# Nanobody mutations against a plasmid maintenance system killer protein

The target is a Micrococcaceae plasmid maintenance system killer protein, possibly a single domain of it.

Target: MKVYSTNKKLAKAAASAAEAKKLYGADVGKALGLRIKQLHSARMISDLTGSTGKWAPKKHNLKGMYAAHVTPNYRLLVEFNDDETVANLIDIVDYH

Starting nanobody, numbered sequentially: EVQLVESGGGLVQAGGSLRLSCVASGITLSNNLLAWYRQPPGNERDWVATIVGAWIGYADSVKGRFTVSRDNAKNTLYLQMNSLEPEDTATYYCWDDNRRIWGQGTLVTVSS

Folding the sequences together gives this model.
């Protein structure tokens, strides 16, 4: 899929592994890089939910929003278009 | 004690407006995934709107009529409801997805 972000911090982190590590630290930055690689390789959402990262839809009519694990307590929120061809990185959220 | 407390509900005529507030105590709402849900009489809770960071999403049935916002300094989530319809009649709940907690709800009744 094409990957972009309306979040400036995430857009920088998506552009390079060095920026991801700088902005989010070693563990979160590395895991974020793995999720972004999955997104680039995915042809459809089912490629993600069948893979590592525990991709799951956010509950109750959050149209096209999914969460992936980046660390035990942190989640990457991603919005997909209806055609499943574009992913918007929304935020990384602490579920601690 | 951790709480979310909604307020601003009431009786309003169709076409009217209301602003709901959800004040948090014991937790900080900033940087959390926050949502409004509503439960029409005799029905399940339905998603209305979500705010997380700068991203905002709405259910199709409320797009263009409802606006969600957050005031981090006041630790408060808002729902501005315009052009209300009788179908908007429900108990409205705020939800903090990070903490997995609900408010107690505020009743909105829209009469024709």
């Amino acid at each position: 899929m094409k990957v972009y972000s309306t979040n400036k911090k995430l857009a920088k982190a998506a552009a390079s592994a060095a920026e991801a590590k700088k902005l989010y630290g070693a563990d979160v930055g590395k895991a974020l890089g793995l999720r972004i690689k999955q997104l680039h390789s995915a042809r459809m959402i089912s490629d993600l939910t069948g893979s590592t990262g525990k991709w799951a839809p956010k509950k109750h009519n959050l149209k096209g929003m999914y969460a992936a694990h980046v660390t035990p307590n942190y989640r990457l929120l991603v919005e997909f278009n209806d055609d499943e061809t574009v992913a918007n990185l929304i935020d990384i959220v602490d579920y601690h | 004690e951790v709480q979310l407390v909604e307020s601003g509900g009431g009786l309003v005529q169709a076409g009217g407006s209301l602003r709901l507030s959800c004040v948090a105590s014991g937790i900080t709402l900033s940087n959390n995934l926050l949502a409004w849900y509503r439960q029409p009489p005799g029905n399940e809770r339905d998603w209305v709107a979500t705010i997380v960071g700068a991203w905002i999403g709405y259910a199709d049935s409320v797009k263009g009529r409802f606006t969600v916002s957050r005031d981090n300094a006041k630790n408060t989530l808002y729902l501005q409801m315009n052009s209300l319809e009788p179908e908007d009649t429900a108990t409205y709940y705020c939800w903090d997805d990070n903490r997995r907690i609900w408010g107690q709800g505020t009743l909105v009744t829209v009469s024709s």

Every structure and outcome here is computed rather than measured.

## D to I at position 97, N to M at position 98

Q: What happens when CDR3 takes both of these mutations?

A: The pair is predicted to be severely damaging. Binder D97 forms a salt bridge with target K58 and both hydrogen-bonds to and packs against target Y95. Binder N98 touches Y95 too and hydrogen-bonds to the target's D94 backbone. Hydrophobic replacements cannot supply those polar bonds, and the variant cannot be placed reliably.

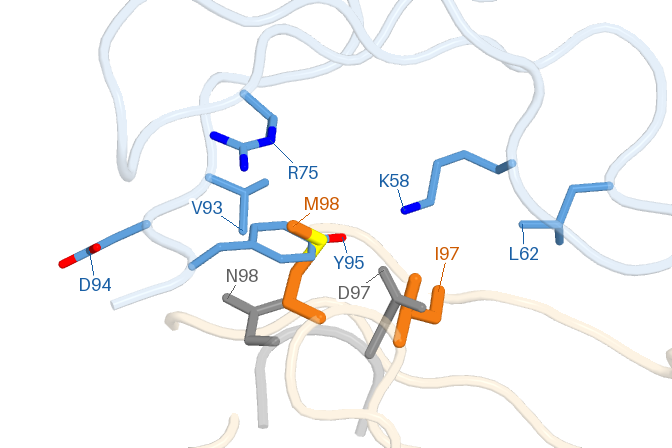
D to I at position 97 and N to M at position 98, overlaid on the parent's pose near target K58, D94 and Y95, with old side chains gray, new ones orange and target residues blue. In every panel, a dashed line is a polar contact in that particular model; the discussion ignores those that don't recur across predictions.

## L to I at position 33

Q: How does this isomer swap in CDR1 fare?

A: The modelled interaction gets weaker, and the binding pose becomes uncertain. Binder L33 only grazes target K58, M65, L77 and Y95, so its contacts explain little. Isoleucine branches nearer the backbone, which may fit poorly here.

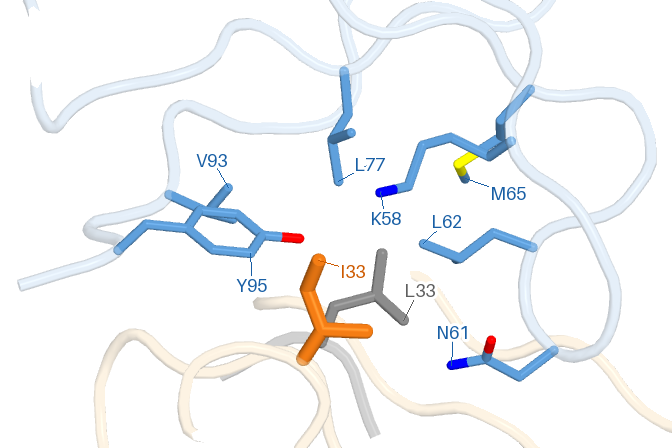
L to I at position 33, near target K58, M65, L77 and Y95.

## T to I at position 50, G to S at position 53

Q: What do these CDR2 mutations do together?

A: They are predicted to be very damaging, leaving no dependable pose. In the parent, binder T50 rests against target L62, and binder G53 brushes target D91. Both replacements add bulk, so either might crowd the interface.

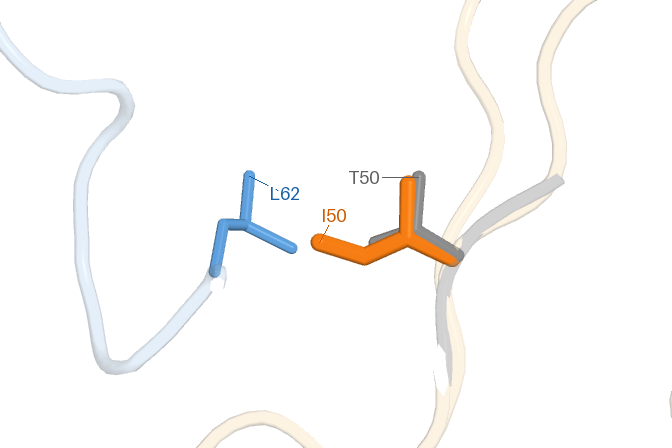
T to I at position 50, overlaid on the parent's pose beside target L62.

## V to M at position 52, G to S at position 53

Q: And if the same serine accompanies methionine at 52?

A: The modelled interaction gets much weaker, again without a settled pose. Binder V52 lies against target L77, a hydrophobic fit that a longer chain could disturb. Serine at 53 is a shared suspect, but is never tested alone.

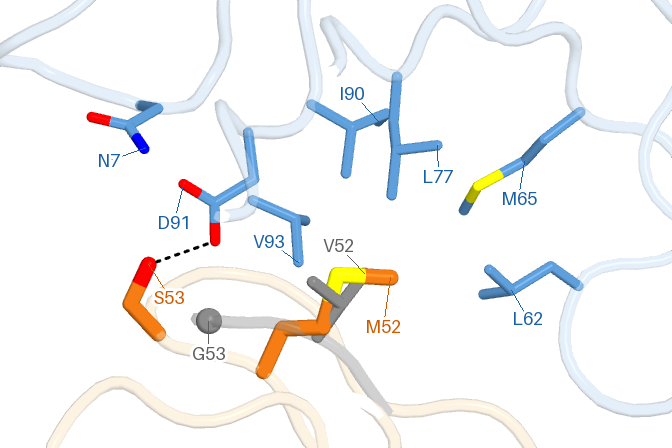
V to M at position 52 and G to S at position 53, near target L77 and D91.

## D to N at position 97

Q: Can an amide stand in for this CDR3 acid?

A: The mutation is predicted to be highly damaging, and the docking becomes unreliable. Asparagine keeps roughly the same shape and can still hydrogen-bond, but cannot form the salt bridge to target K58. That suggests the charge itself matters.

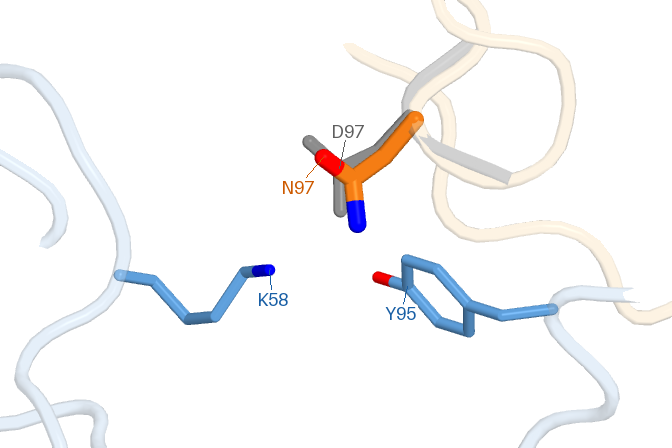
D to N at position 97, overlaid on the parent's pose beside target K58 and Y95.

## D to V at position 97

Q: What about valine at the same position?

A: The modelled interaction weakens sharply, with no trustworthy placement. Valine offers neither a charge for target K58 nor a hydrogen-bond partner for target Y95, and packing alone apparently cannot compensate.

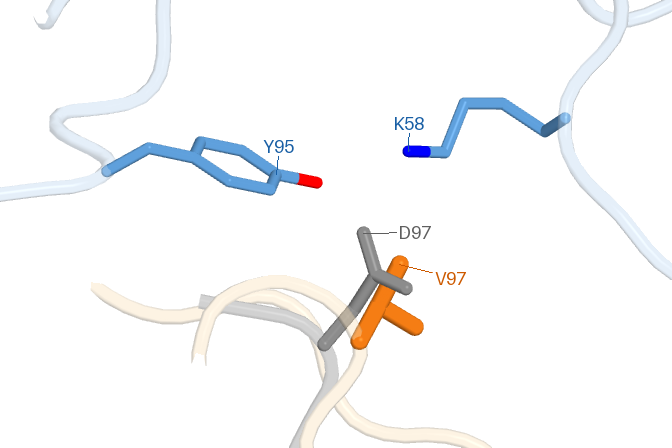
D to V at position 97, overlaid on the parent's pose beside target K58 and Y95.

## N to D at position 98

Q: What follows from adding an acid next door?

A: This is predicted to be severely damaging, and no clear pose emerges. Binder N98 hydrogen-bonds to the backbone of target D94. Aspartate loses the amide's hydrogen-bond donor and brings negative charge near an acidic residue, so repulsion is plausible.

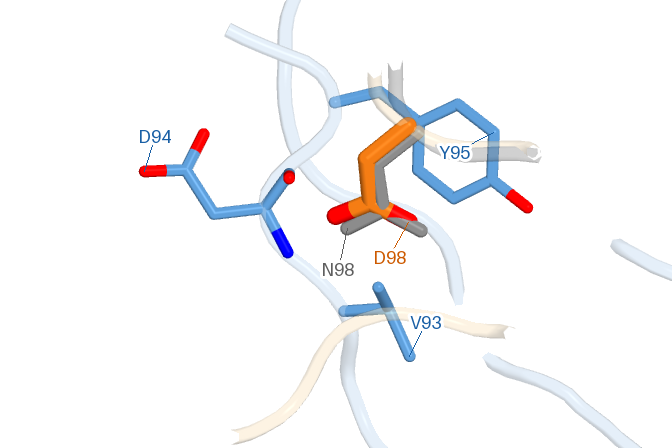
N to D at position 98, overlaid on the parent's pose beside target V93, D94 and Y95.

## L to N at position 33, V to L at position 52

Q: How does this pairing of CDR1 and CDR2 mutations fare?

A: The modelled interaction gets far weaker, and its geometry is unresolved. Both original side chains meet target L77, binder L33 only lightly. Making one polar and enlarging the other may spoil that hydrophobic patch, though their effects cannot be separated.

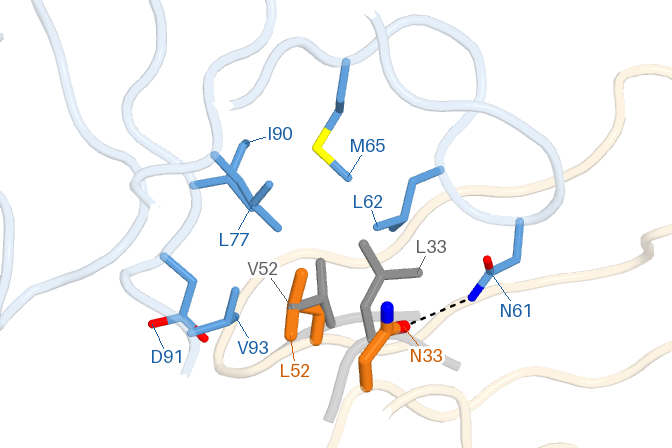
L to N at position 33 and V to L at position 52, near target L62, M65 and L77.

## W to Y at position 55

Q: What does a smaller aromatic do in CDR2?

A: It is predicted to be advantageous, and this variant becomes the parent. Like tryptophan, binder Y55 packs against target M65, E79 and I90 and hydrogen-bonds to E79. Its ring suits the hydrophobic surfaces and its hydroxyl suits the acid, but the unchanged contacts do not explain the gain.

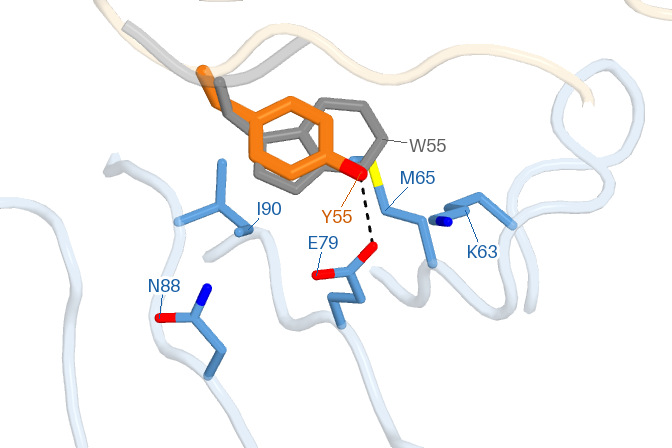
W to Y at position 55, near target M65, E79 and I90.

## N to Y at position 98

Q: With Y55 in place, what does tyrosine do in CDR3?

A: The modelled interaction gets weaker. Binder Y98 still touches target Y95, adds packing against target H96, and hydrogen-bonds to the H96 backbone instead of D94's. The ring may be awkwardly large here; the added contact brings no net benefit.

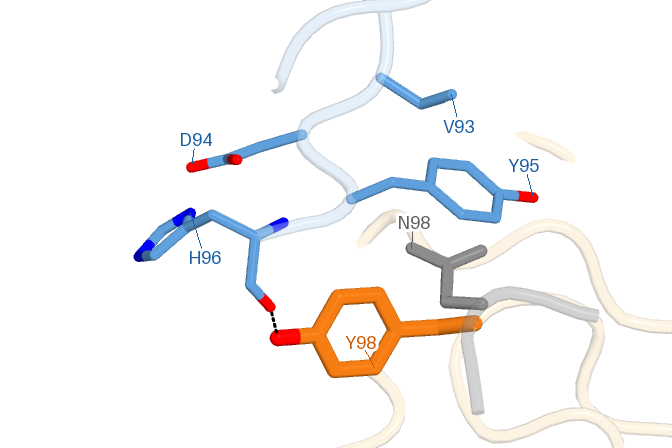
N to Y at position 98, near target D94, Y95 and H96.

## G to R at position 57, N to Q at position 98

Q: What comes of arginine in CDR2 with a longer amide in CDR3?

A: The modelled interaction gets stronger, and both mutations enter the parent. Binder G57 has no consistent contact, whereas R57 forms a salt bridge with target E79. Binder Q98 stays against target Y95 but loses the D94 backbone bond, and binder L33 shifts from target L77 to M65. The salt bridge is an appealing explanation, but neither mutation is tested alone.

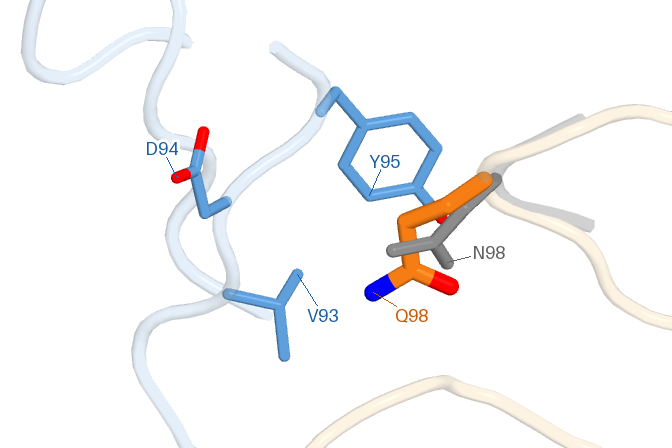
N to Q at position 98, near target V93, D94 and Y95.

## Y to Q at position 55, Q to I at position 98

Q: How does the new parent respond to these two mutations?

A: They are predicted to be very damaging, and the variant finds no convincing pose. Glutamine removes the binder ring that covers target M65 and I90, while isoleucine removes the amide beside target Y95. Either loss could be responsible.

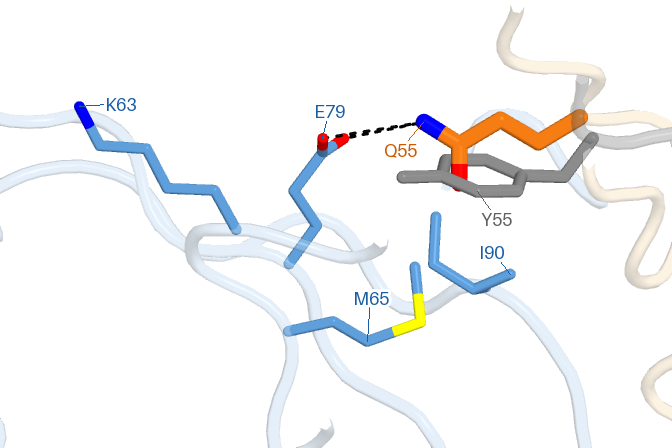
Y to Q at position 55, near target M65, E79 and I90.

## N to G at position 31, Y to W at position 55

Q: What if tryptophan returns alongside a glycine in CDR1?

A: The pair is predicted to be tolerated, with no real change, so the parent stays. Binder position 31 skims target V93 either way. Binder W55 makes the same contacts as tyrosine, and binder L33 regains target L77. Either aromatic seems workable in this setting, although glycine could mask a difference.

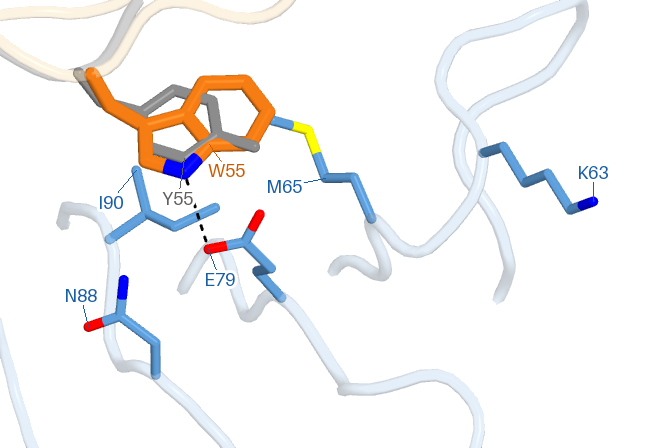
Y to W at position 55, near target M65, E79 and I90.

## R to D at position 100

Q: What does reversing this CDR3 charge do?

A: The modelled interaction is about as strong as before, and the mutation is not kept. Binder R100 has no lasting contact, while D100 forms a salt bridge with target K59 and a hydrogen bond with target H60. Binder L33 also regains target L77, and binder Q98 bonds to the target's D94 backbone. Why this yields nothing is unclear; the cost of shedding water may offset the new polar bonds.

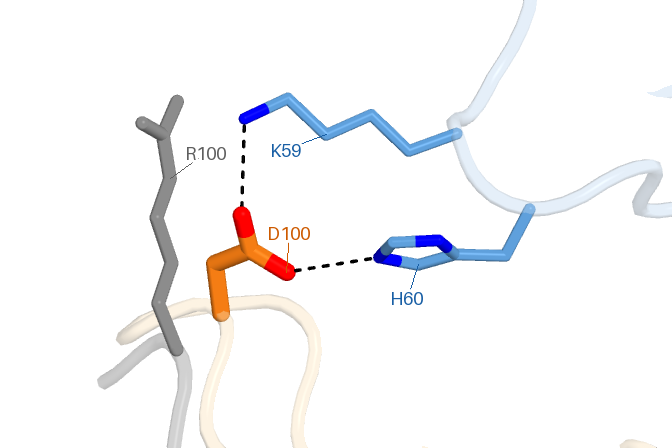
R to D at position 100, near target K59 and H60.

## Q to S at position 98

Q: How does a short polar side chain fare here?

A: Serine is predicted to be damaging. Binder S98 touches target Y95 and restores the target D94 backbone bond. Elsewhere, binder L33 trades target M65 for L77, and binder Y37 gains a hydrogen bond to target N61. These contacts do not explain the decline, but the D94 bond evidently does not decide the outcome by itself.

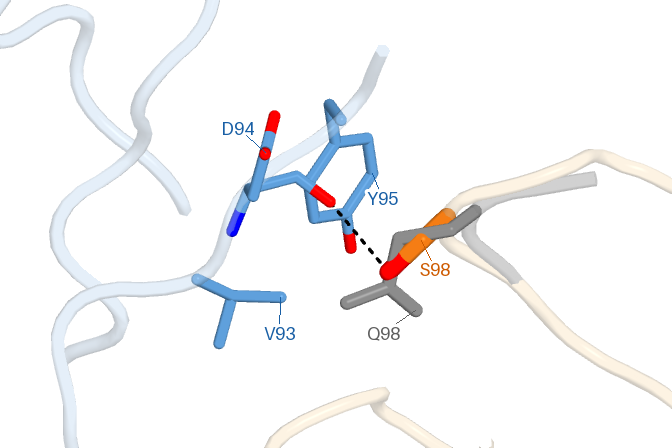
Q to S at position 98, near target V93, D94 and Y95.

## D to I at position 97

Q: What does this isoleucine do alone, in the current parent?

A: The modelled interaction gets much weaker, with no credible pose. Isoleucine cannot make the salt bridge to target K58 or the hydrogen bond to target Y95, and the mutations carried forward do not make up for it.

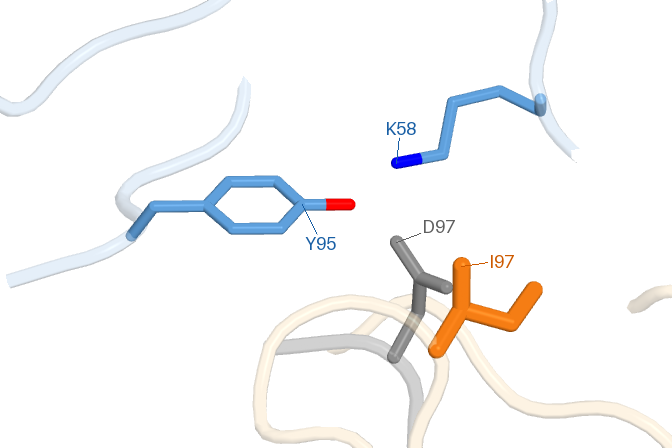
D to I at position 97, overlaid on the parent's pose beside target K58 and Y95.

## What this target wants from a binder

The best design carries W to Y at position 55, G to R at position 57 and N to Q at position 98. Its predicted interaction is much stronger than the starting design's, though confidence in the interface is only moderate.

Final nanobody: EVQLVESGGGLVQAGGSLRLSCVASGITLSNNLLAWYRQPPGNERDWVATIVGAYIRYADSVKGRFTVSRDNAKNTLYLQMNSLEPEDTATYYCWDDQRRIWGQGTLVTVSS

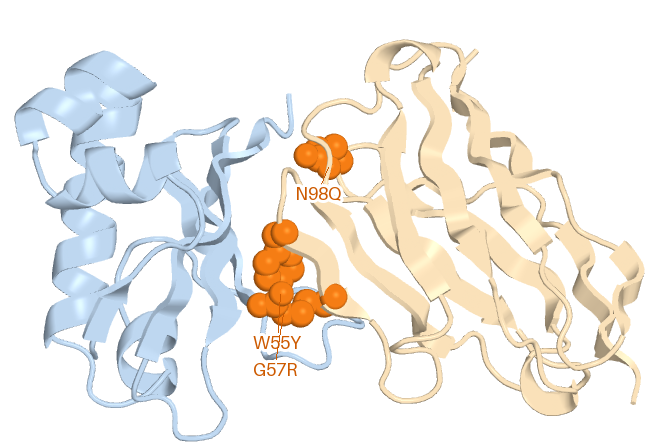
The final complex, with the target pale blue, the binder pale orange and side chains that differ from the start as orange spheres.

The predictions favor aspartate at binder position 97, facing target K58 and Y95; every replacement tried is highly damaging. They favor an aromatic hydrogen-bond donor at 55, covering target M65 and I90 and reaching E79, with tyrosine ahead in the only direct comparison. Arginine at 57 also pairs with E79, though its credit is shared with Q98. At 98, a neutral amide against target Y95 fares better than aspartate, tyrosine or serine.

Binder L33 and V52 supply hydrophobic contacts with target M65 and L77, and framework Y37 rests on target H60. Binder K63 sits near the target's own K63, a possible repulsion left untested.

The predictions argue against changing L33, against added bulk at 50, 52 and 53 in the combinations tried, and against assuming that extra contacts make a better design.